A binder for the Obg domain of the GTPase Obg from Buchnera aphidicola subsp. Baizongia pistaciae faces a mixed chemical problem. The site consists of strands and loops where nonpolar side chains lie among lysines, histidines and exposed backbone groups, so covering the greasy parts must not leave polar groups without partners. Every structure and outcome described here is computed, not measured.

Target sequence: MKFLDKAIIHVIAGNGGHGRTSFRREKYIPKGGPDGGDGGNGGNVWLQTVTNLNTLIDFKFTKIFKAQDGQQGFNKKKTGKKGSDIVIQIPIGTKIIDHNTNEIIEDMIQDKQLVLVAKGGWHGLGNTRFKSSTNRIPIKHTKGTQGEFRILRLELILI

The starting design is a 70-residue minibinder that meets the site with two helices and a loop: SQEAIARVLGEPGNEDARRRLVDEMVRVQREQGGKDDYVVITAETLRAARARLDPSTPAYQLAERLLEVL

Structure prediction before any mutation:
Amino acid sequence: MKFLDKAIIHVIAGNGGHGRTSFRREKYIPKGGPDGGDGGNGGNVWLQTVTNLNTLIDFKFTKIFKAQDGQQGFNKKKTGKKGSDIVIQIPIGTKIIDHNTNEIIEDMIQDKQLVLVAKGGWHGLGNTRFKSSTNRIPIKHTKGTQGEFRILRLELILI
Amino acid sequence: SQEAIARVLGEPGNEDARRRLVDEMVRVQREQGGKDDYVVITAETLRAARARLDPSTPAYQLAERLLEVL
Repeated sequence: MKFLDKAIIHVIAGNGGHGRTSFRREKYIPKGGPDGGDGGNGGNVWLQTVTNLNTLIDFKFTKIFKAQDGQQGFNKKKTGKKGSDIVIQIPIGTKIIDHNTNEIIEDMIQDKQLVLVAKGGWHGLGNTRFKSSTNRIPIKHTKGTQGEFRILRLELILI
Repeated sequence: SQEAIARVLGEPGNEDARRRLVDEMVRVQREQGGKDDYVVITAETLRAARARLDPSTPAYQLAERLLEVL
């Protein structure tokens, strides 16, 4: 006799960090040249099979997994820190399904199989990137993009 | 139910509100010494995050809708 173990989880990849608009402080100059750095990319969300799990009991209650956002860029052209990824451990034999579309993303049949399920957002650009011969003191920066959100249904057949 | 929660969180147009609400839930949990890679959706976690949100915002309203379907 087979039993079906099911769970619904929510995964949210990290946003990309924004770029920064900033300028060097220089003696006797109201604004120095641009020195705003880029943001960091957002963290990804992965699922990974492990041998020491045999049920989806850890997901009995609804969990939202959130990877870390990338940090905003800093002055002095410093790039913002990239957001950390998260890895969610699941049993071998787990089927990953997009809950909204019912499409199978992956059937996780191998040990230590790693699947990307939510992509982190791209970083924004600091104002340093927009310096040109005709715009030597740019005030523009760009925003980071949102990380992906997914609702995943996990299905595991228990024998 | 997990299905009802998924329905509310997955509604089109909730992207920014969902992000904001989850960020508040993570902040609450981190301040209490807990993990910051996931939150469990319970009445307690939702009420704690809601208390930190402006009542006029979509994130606050999303928390209220989730409390109704738990």

Each trial makes one or more replacements in the incumbent, the best design so far, and is compared with it.

## Trial 1: V26I

Binder V26, in helix 2, has no lasting contact with the target. Replacing it with isoleucine brings a large predicted loss, and the starting design stays. The variant cannot be placed on the target with confidence. The extra carbon may disturb the binder's own packing, but the contacts offer no explanation.

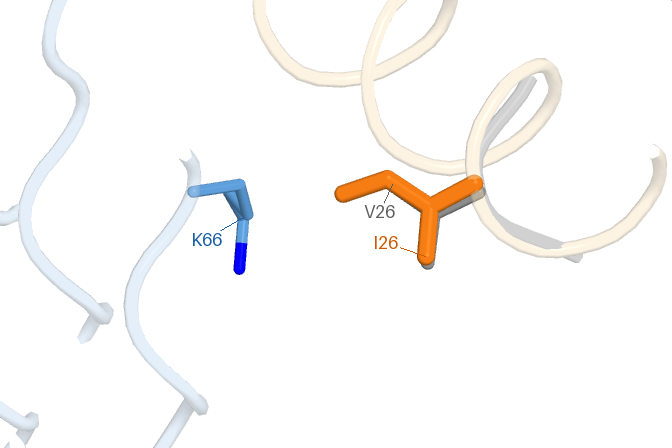
V26I, overlaid on the earlier pose near target K66, with the old side chain gray, the new one orange and target residues blue. Only one of the repeated predictions is pictured each time, with dashes for its possible hydrogen bonds; some don't hold up in repeat predictions, and the text doesn't count them.

## Trial 2: V39I and T42N

In the binder's loop, V39 rests against target I64 and shares a backbone hydrogen bond with it, while T42 makes no persistent contact. Computed binding goes up with V39I and T42N, and this pair enters the incumbent. I39 keeps the backbone bond but not the packing, and N42 stays off the target. Binder A6 gains target I8, while binder R19 loses its salt bridge to target D69 and binder D37 its backbone bond to target K66. These shifts do not explain the gain, and neither replacement can be credited alone.

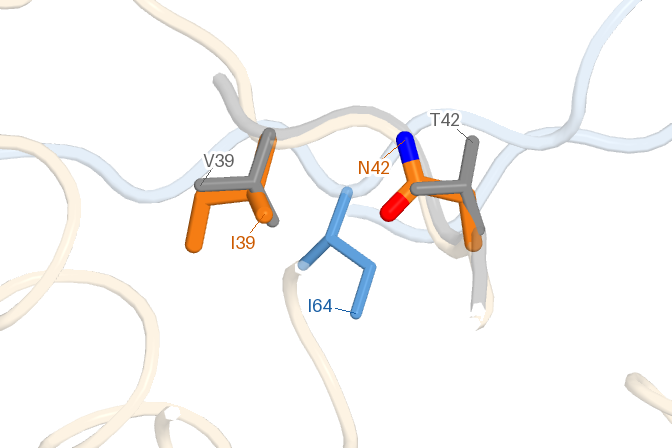
V39I and T42N, shown with target I64.

## Trial 3: D37I

Binder loop residue D37 lies against target I86. D37I is predicted to be neutral and is not kept. Isoleucine reaches target F65 as well as I86, so added nonpolar contact here apparently buys little.

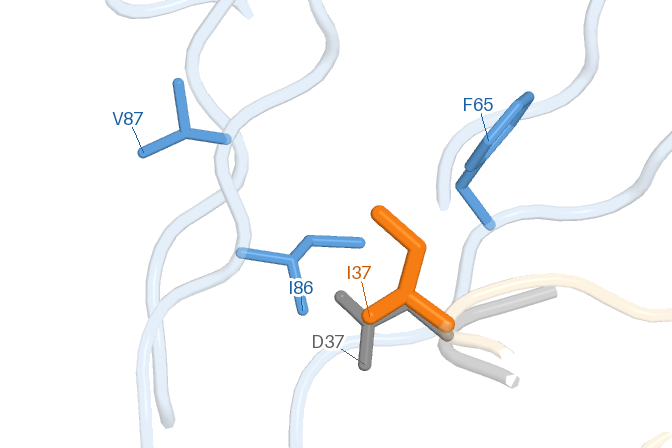
D37I beside target F65, I86 and V87.

## Trial 4: Q2L and R18T

Binder Q2, in helix 1, touches target I8 and hydrogen-bonds to the backbone of target I8, F59 and K60. Binder R18, in helix 2, leans on target F149. With Q2L and R18T, computed binding is essentially unchanged, and the incumbent stands. L2 trades the hydrogen bonds for packing against target I8, F61 and T62, while T18 still meets F149. Nonpolar contact may compensate for the lost bonds, though the two replacements could also offset each other.

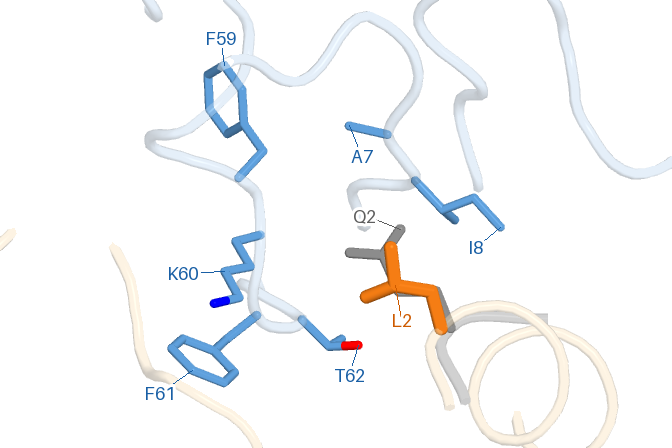
Q2L among target I8, F59, K60, F61 and T62.

## Trial 5: E3D and Y38A

Binder E3, in helix 1, contacts target I8, and loop residue Y38 lies across target K63 and F65. The variant with E3D and Y38A underperforms in silico and is dropped. D3 only grazes target I8 and H99, while A38 keeps both of its neighbours. Both side chains are smaller, so reduced burial is a plausible cause, as is aspartate's poorer fit to a helix.

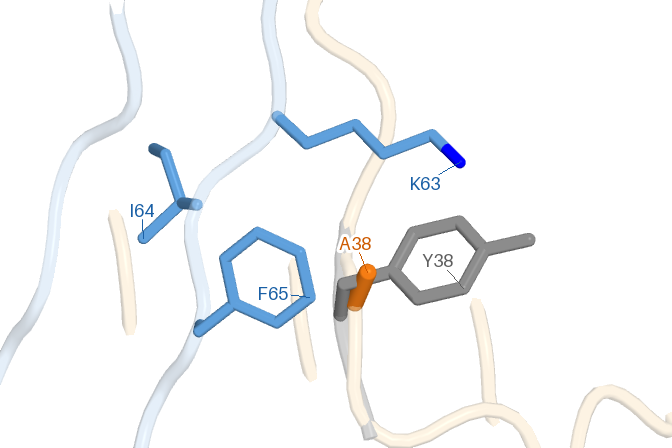
Y38A next to target K63, I64 and F65.

## Trial 6: R18F

Binder R18, which touches target F149, now becomes phenylalanine. The result is a predicted gain, and F18 joins the incumbent. The ring contacts target I12 and I64 as well as F149, and binder E15 and M25 pick up target F149 and I64, respectively, although helix 1 loses some packing. This single replacement suggests that the nonpolar patch suits an aromatic ring better than a flexible, charged chain.

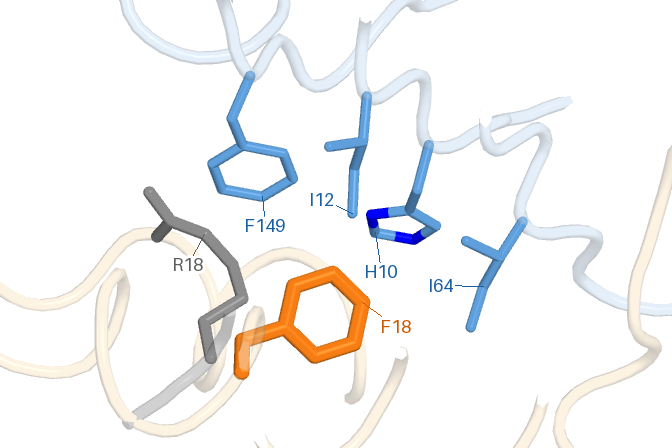
R18F with target H10, I12, I64 and F149.

## Trial 7: R19V

In the incumbent, binder R19 of helix 2 lies along target Q146 and hydrogen-bonds to the backbone of target G147. R19V is predicted to be deleterious, so arginine stays. Valine merely brushes target I12 and Q146, and a new hydrogen bond from binder E15 to Q146 does not make up the difference. The position probably needs arginine's reach and its hydrogen-bond donors.

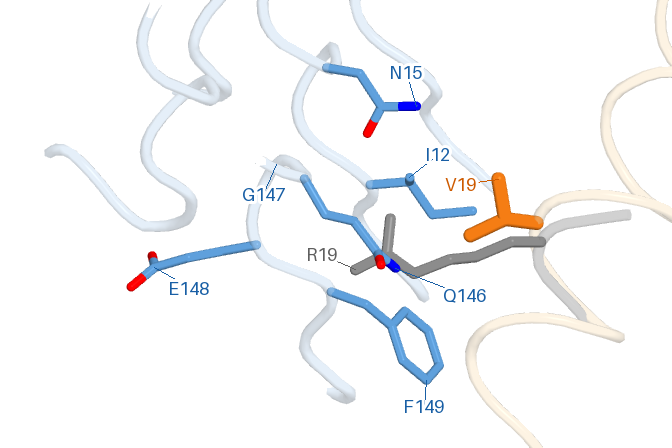
R19V near target I12, N15, Q146 and G147.

## Trial 8: Q2L and I5L

Binder Q2 holds its hydrogen bonds to the target backbone, and I5, a turn along helix 1, sits against target T62. Computed binding goes down sharply with Q2L and I5L, and neither is retained. Both leucines make only glancing contact. Q2L was tolerated in trial 4, which casts suspicion on the changed shape at position 5, but the accompanying replacement and the incumbent both differ.

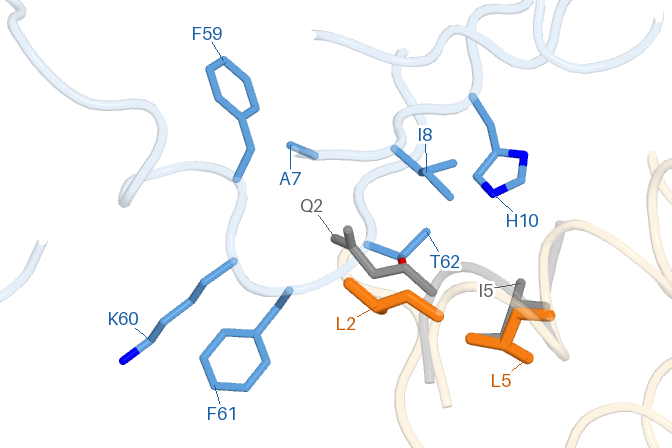
Q2L and I5L facing target I8, F59, K60 and T62.

## Trial 9: I5R and L9E

In helix 1, binder I5 touches target T62 and binder L9 touches target H10. Introducing I5R and L9E gives a large predicted loss, leaving the incumbent in place. R5 hydrogen-bonds to T62 and E9 to H10, while binder M25 loses target I64. The new bonds may not repay the cost of stripping water from two charged groups.

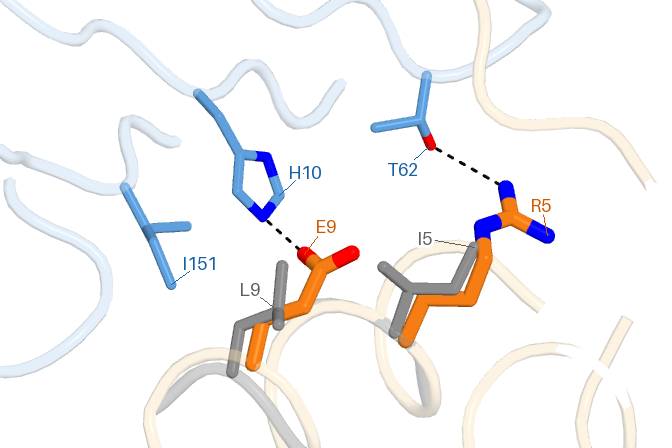
I5R and L9E with target H10, T62 and I151.

## Trial 10: L9T and D23L

Binder L9 rests on target H10, and D23, in helix 2, is by now only faintly in touch with target K66. The design with L9T and D23L outperforms the incumbent in silico and succeeds it. T9 keeps the packing and adds a hydrogen bond to H10, whereas L23 has no regular target partner. A small, uncharged hydroxyl may suit the histidine, but leucine could also help by stabilizing helix 2.

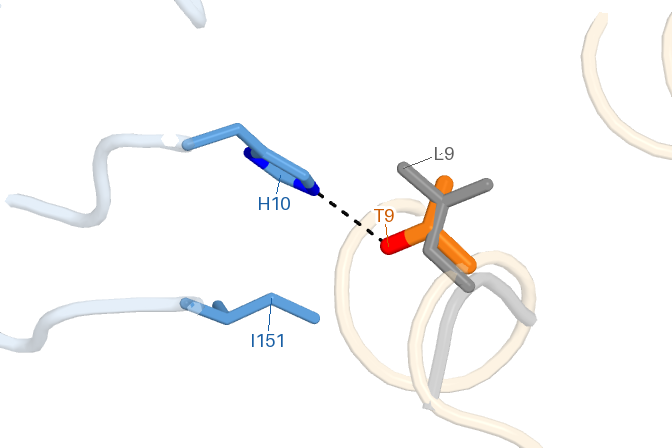
L9T beside target H10 and I151.

## Trial 11: D16S

Binder D16, in helix 2, just skims target Q146. D16S is predicted to be strongly deleterious and is discarded. No reliable binding pose emerges. So light a contact cannot account for this; the aspartate may instead support the binder's own structure.

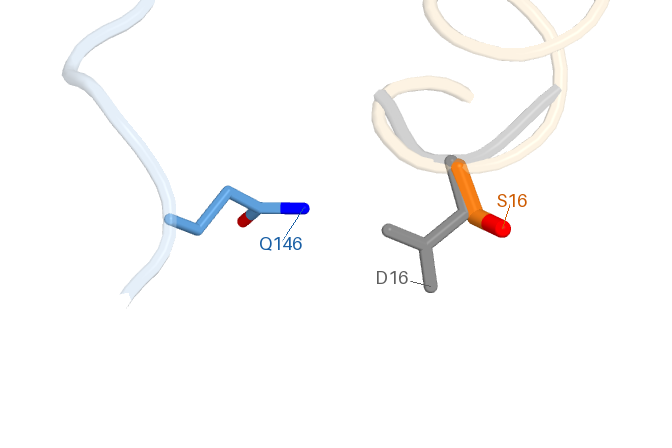
D16S, superimposed on the earlier pose, near target Q146.

## Trial 12: A6K and D37F

Binder A6, in helix 1, sits against target I8, and loop residue D37 against target I86. A large predicted loss follows A6K and D37F, so the incumbent is unchanged. The model finds no dependable placement for this variant. A long, charged lysine may not fit where alanine did. Isoleucine was tolerated at position 37, but that does not clear the larger phenylalanine.

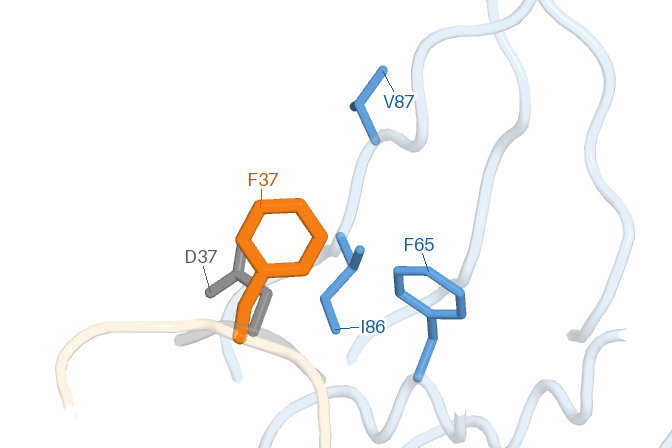
D37F with target F65, I86 and V87.

## Trial 13: F18L and R19E

Binder F18 now spans target H10, I12, I64 and F149, while R19 engages target Q146 and G147. With F18L and R19E, computed binding goes down, and both are rejected. L18 retains only F149, and E19 hydrogen-bonds to target N15 and Q146 but not to the G147 backbone. Either the smaller nonpolar footprint or the loss of arginine's donors could be responsible.

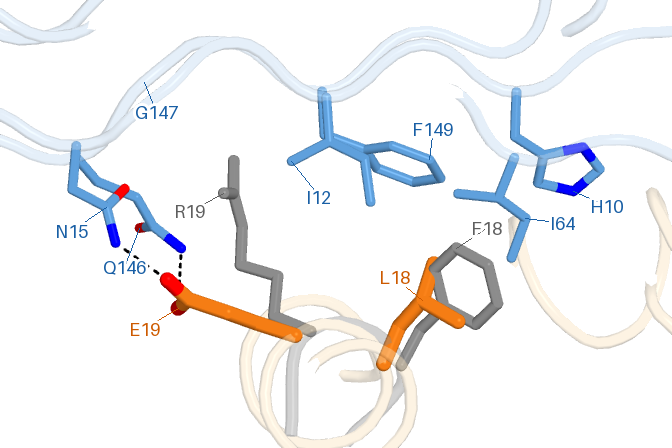
F18L and R19E amid target H10, I12, N15, I64, Q146, G147 and F149.

## Trial 14: Q2Y and F18Y

Binder Q2 bonds to the target backbone, and F18 covers the patch around target I12. The combination of Q2Y and F18Y underperforms in silico and is set aside. Y2 keeps only the packing against target I8. Y18 still touches target H10 and F149 but leaves I12 and I64, and it hydrogen-bonds to H10 while binder T9 ceases to. The hydroxyl may draw the ring off the nonpolar patch, though Q2Y could share the blame.

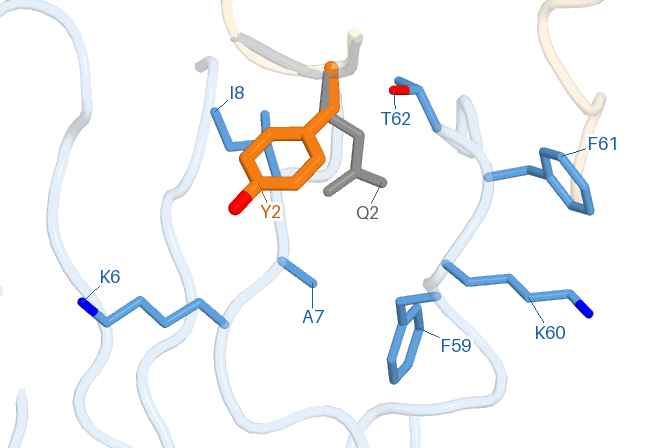
Q2Y near target I8, F59, K60 and T62.

## Trial 15: V40Y

Binder loop residue V40 lightly brushes target F61, T62 and K63. V40Y makes no appreciable difference to computed binding, and valine remains. Tyrosine settles against F61 and K63, so there seems to be room for a ring but little reward.

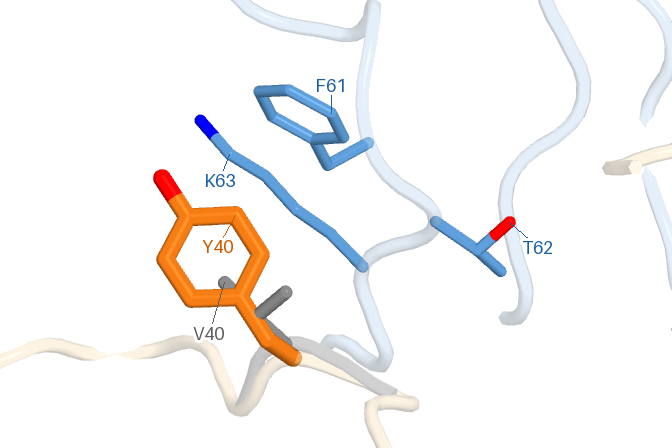
V40Y alongside target F61, T62 and K63.

## Trial 16: M25L

Binder M25, in helix 2, contacts target I64. M25L is predicted to be neutral and is not carried forward. Leucine scarcely reaches I64, which suggests that this contact is a minor one.

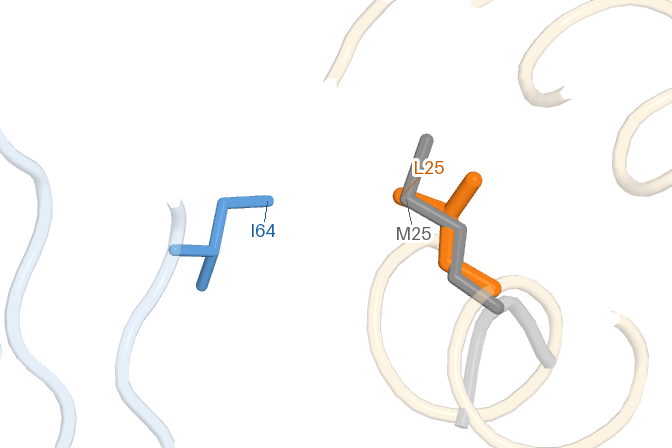
M25L opposite target I64.

## The best design and what the target wants

The best design is that of trial 10, carrying L9T, R18F, D23L, V39I and T42N. It shows a large predicted gain over the start, and its interface is modelled with confidence.

Final sequence: SQEAIARVTGEPGNEDAFRRLVLEMVRVQREQGGKDDYIVINAETLRAARARLDPSTPAYQLAERLLEVL

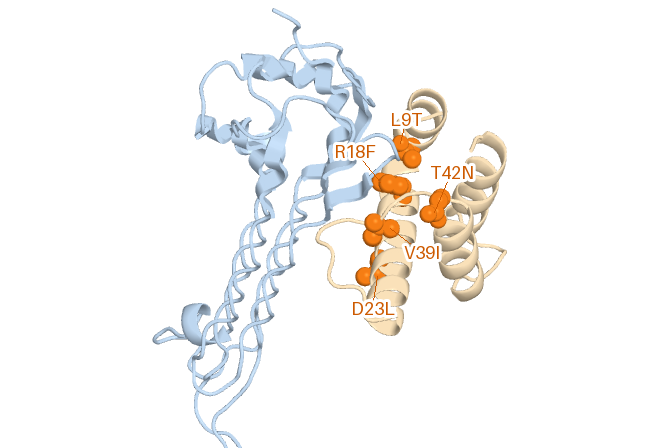
The final complex, with the target pale blue, the binder pale orange and side chains that differ from the start as orange spheres.

The predictions favor phenylalanine at binder position 18, covering target H10, I12, I64 and F149, and arginine at 19, reaching the backbone of target G147. Each is supported by a single replacement. Binder V22 also lies on target I12 and I64, and binder I39 and I41 form backbone hydrogen bonds with target I64 and T62, although the need for these contacts is untested.

In helix 1, the favored arrangement has Q2 bonding to the target backbone, I5 against target T62, a small A6 against target I8, and an uncharged T9 bonding to target H10. The evidence here comes from paired replacements and is less certain.

The predictions argue against valine at binder position 19 and, more tentatively, against charges at 5, 6 and 9 or leucine or tyrosine at 18. Extra nonpolar bulk at 37 or 40 brings no predicted benefit. Binder V26 and D16 are best left alone: they make little or no target contact, yet a modest replacement at either causes a large predicted loss.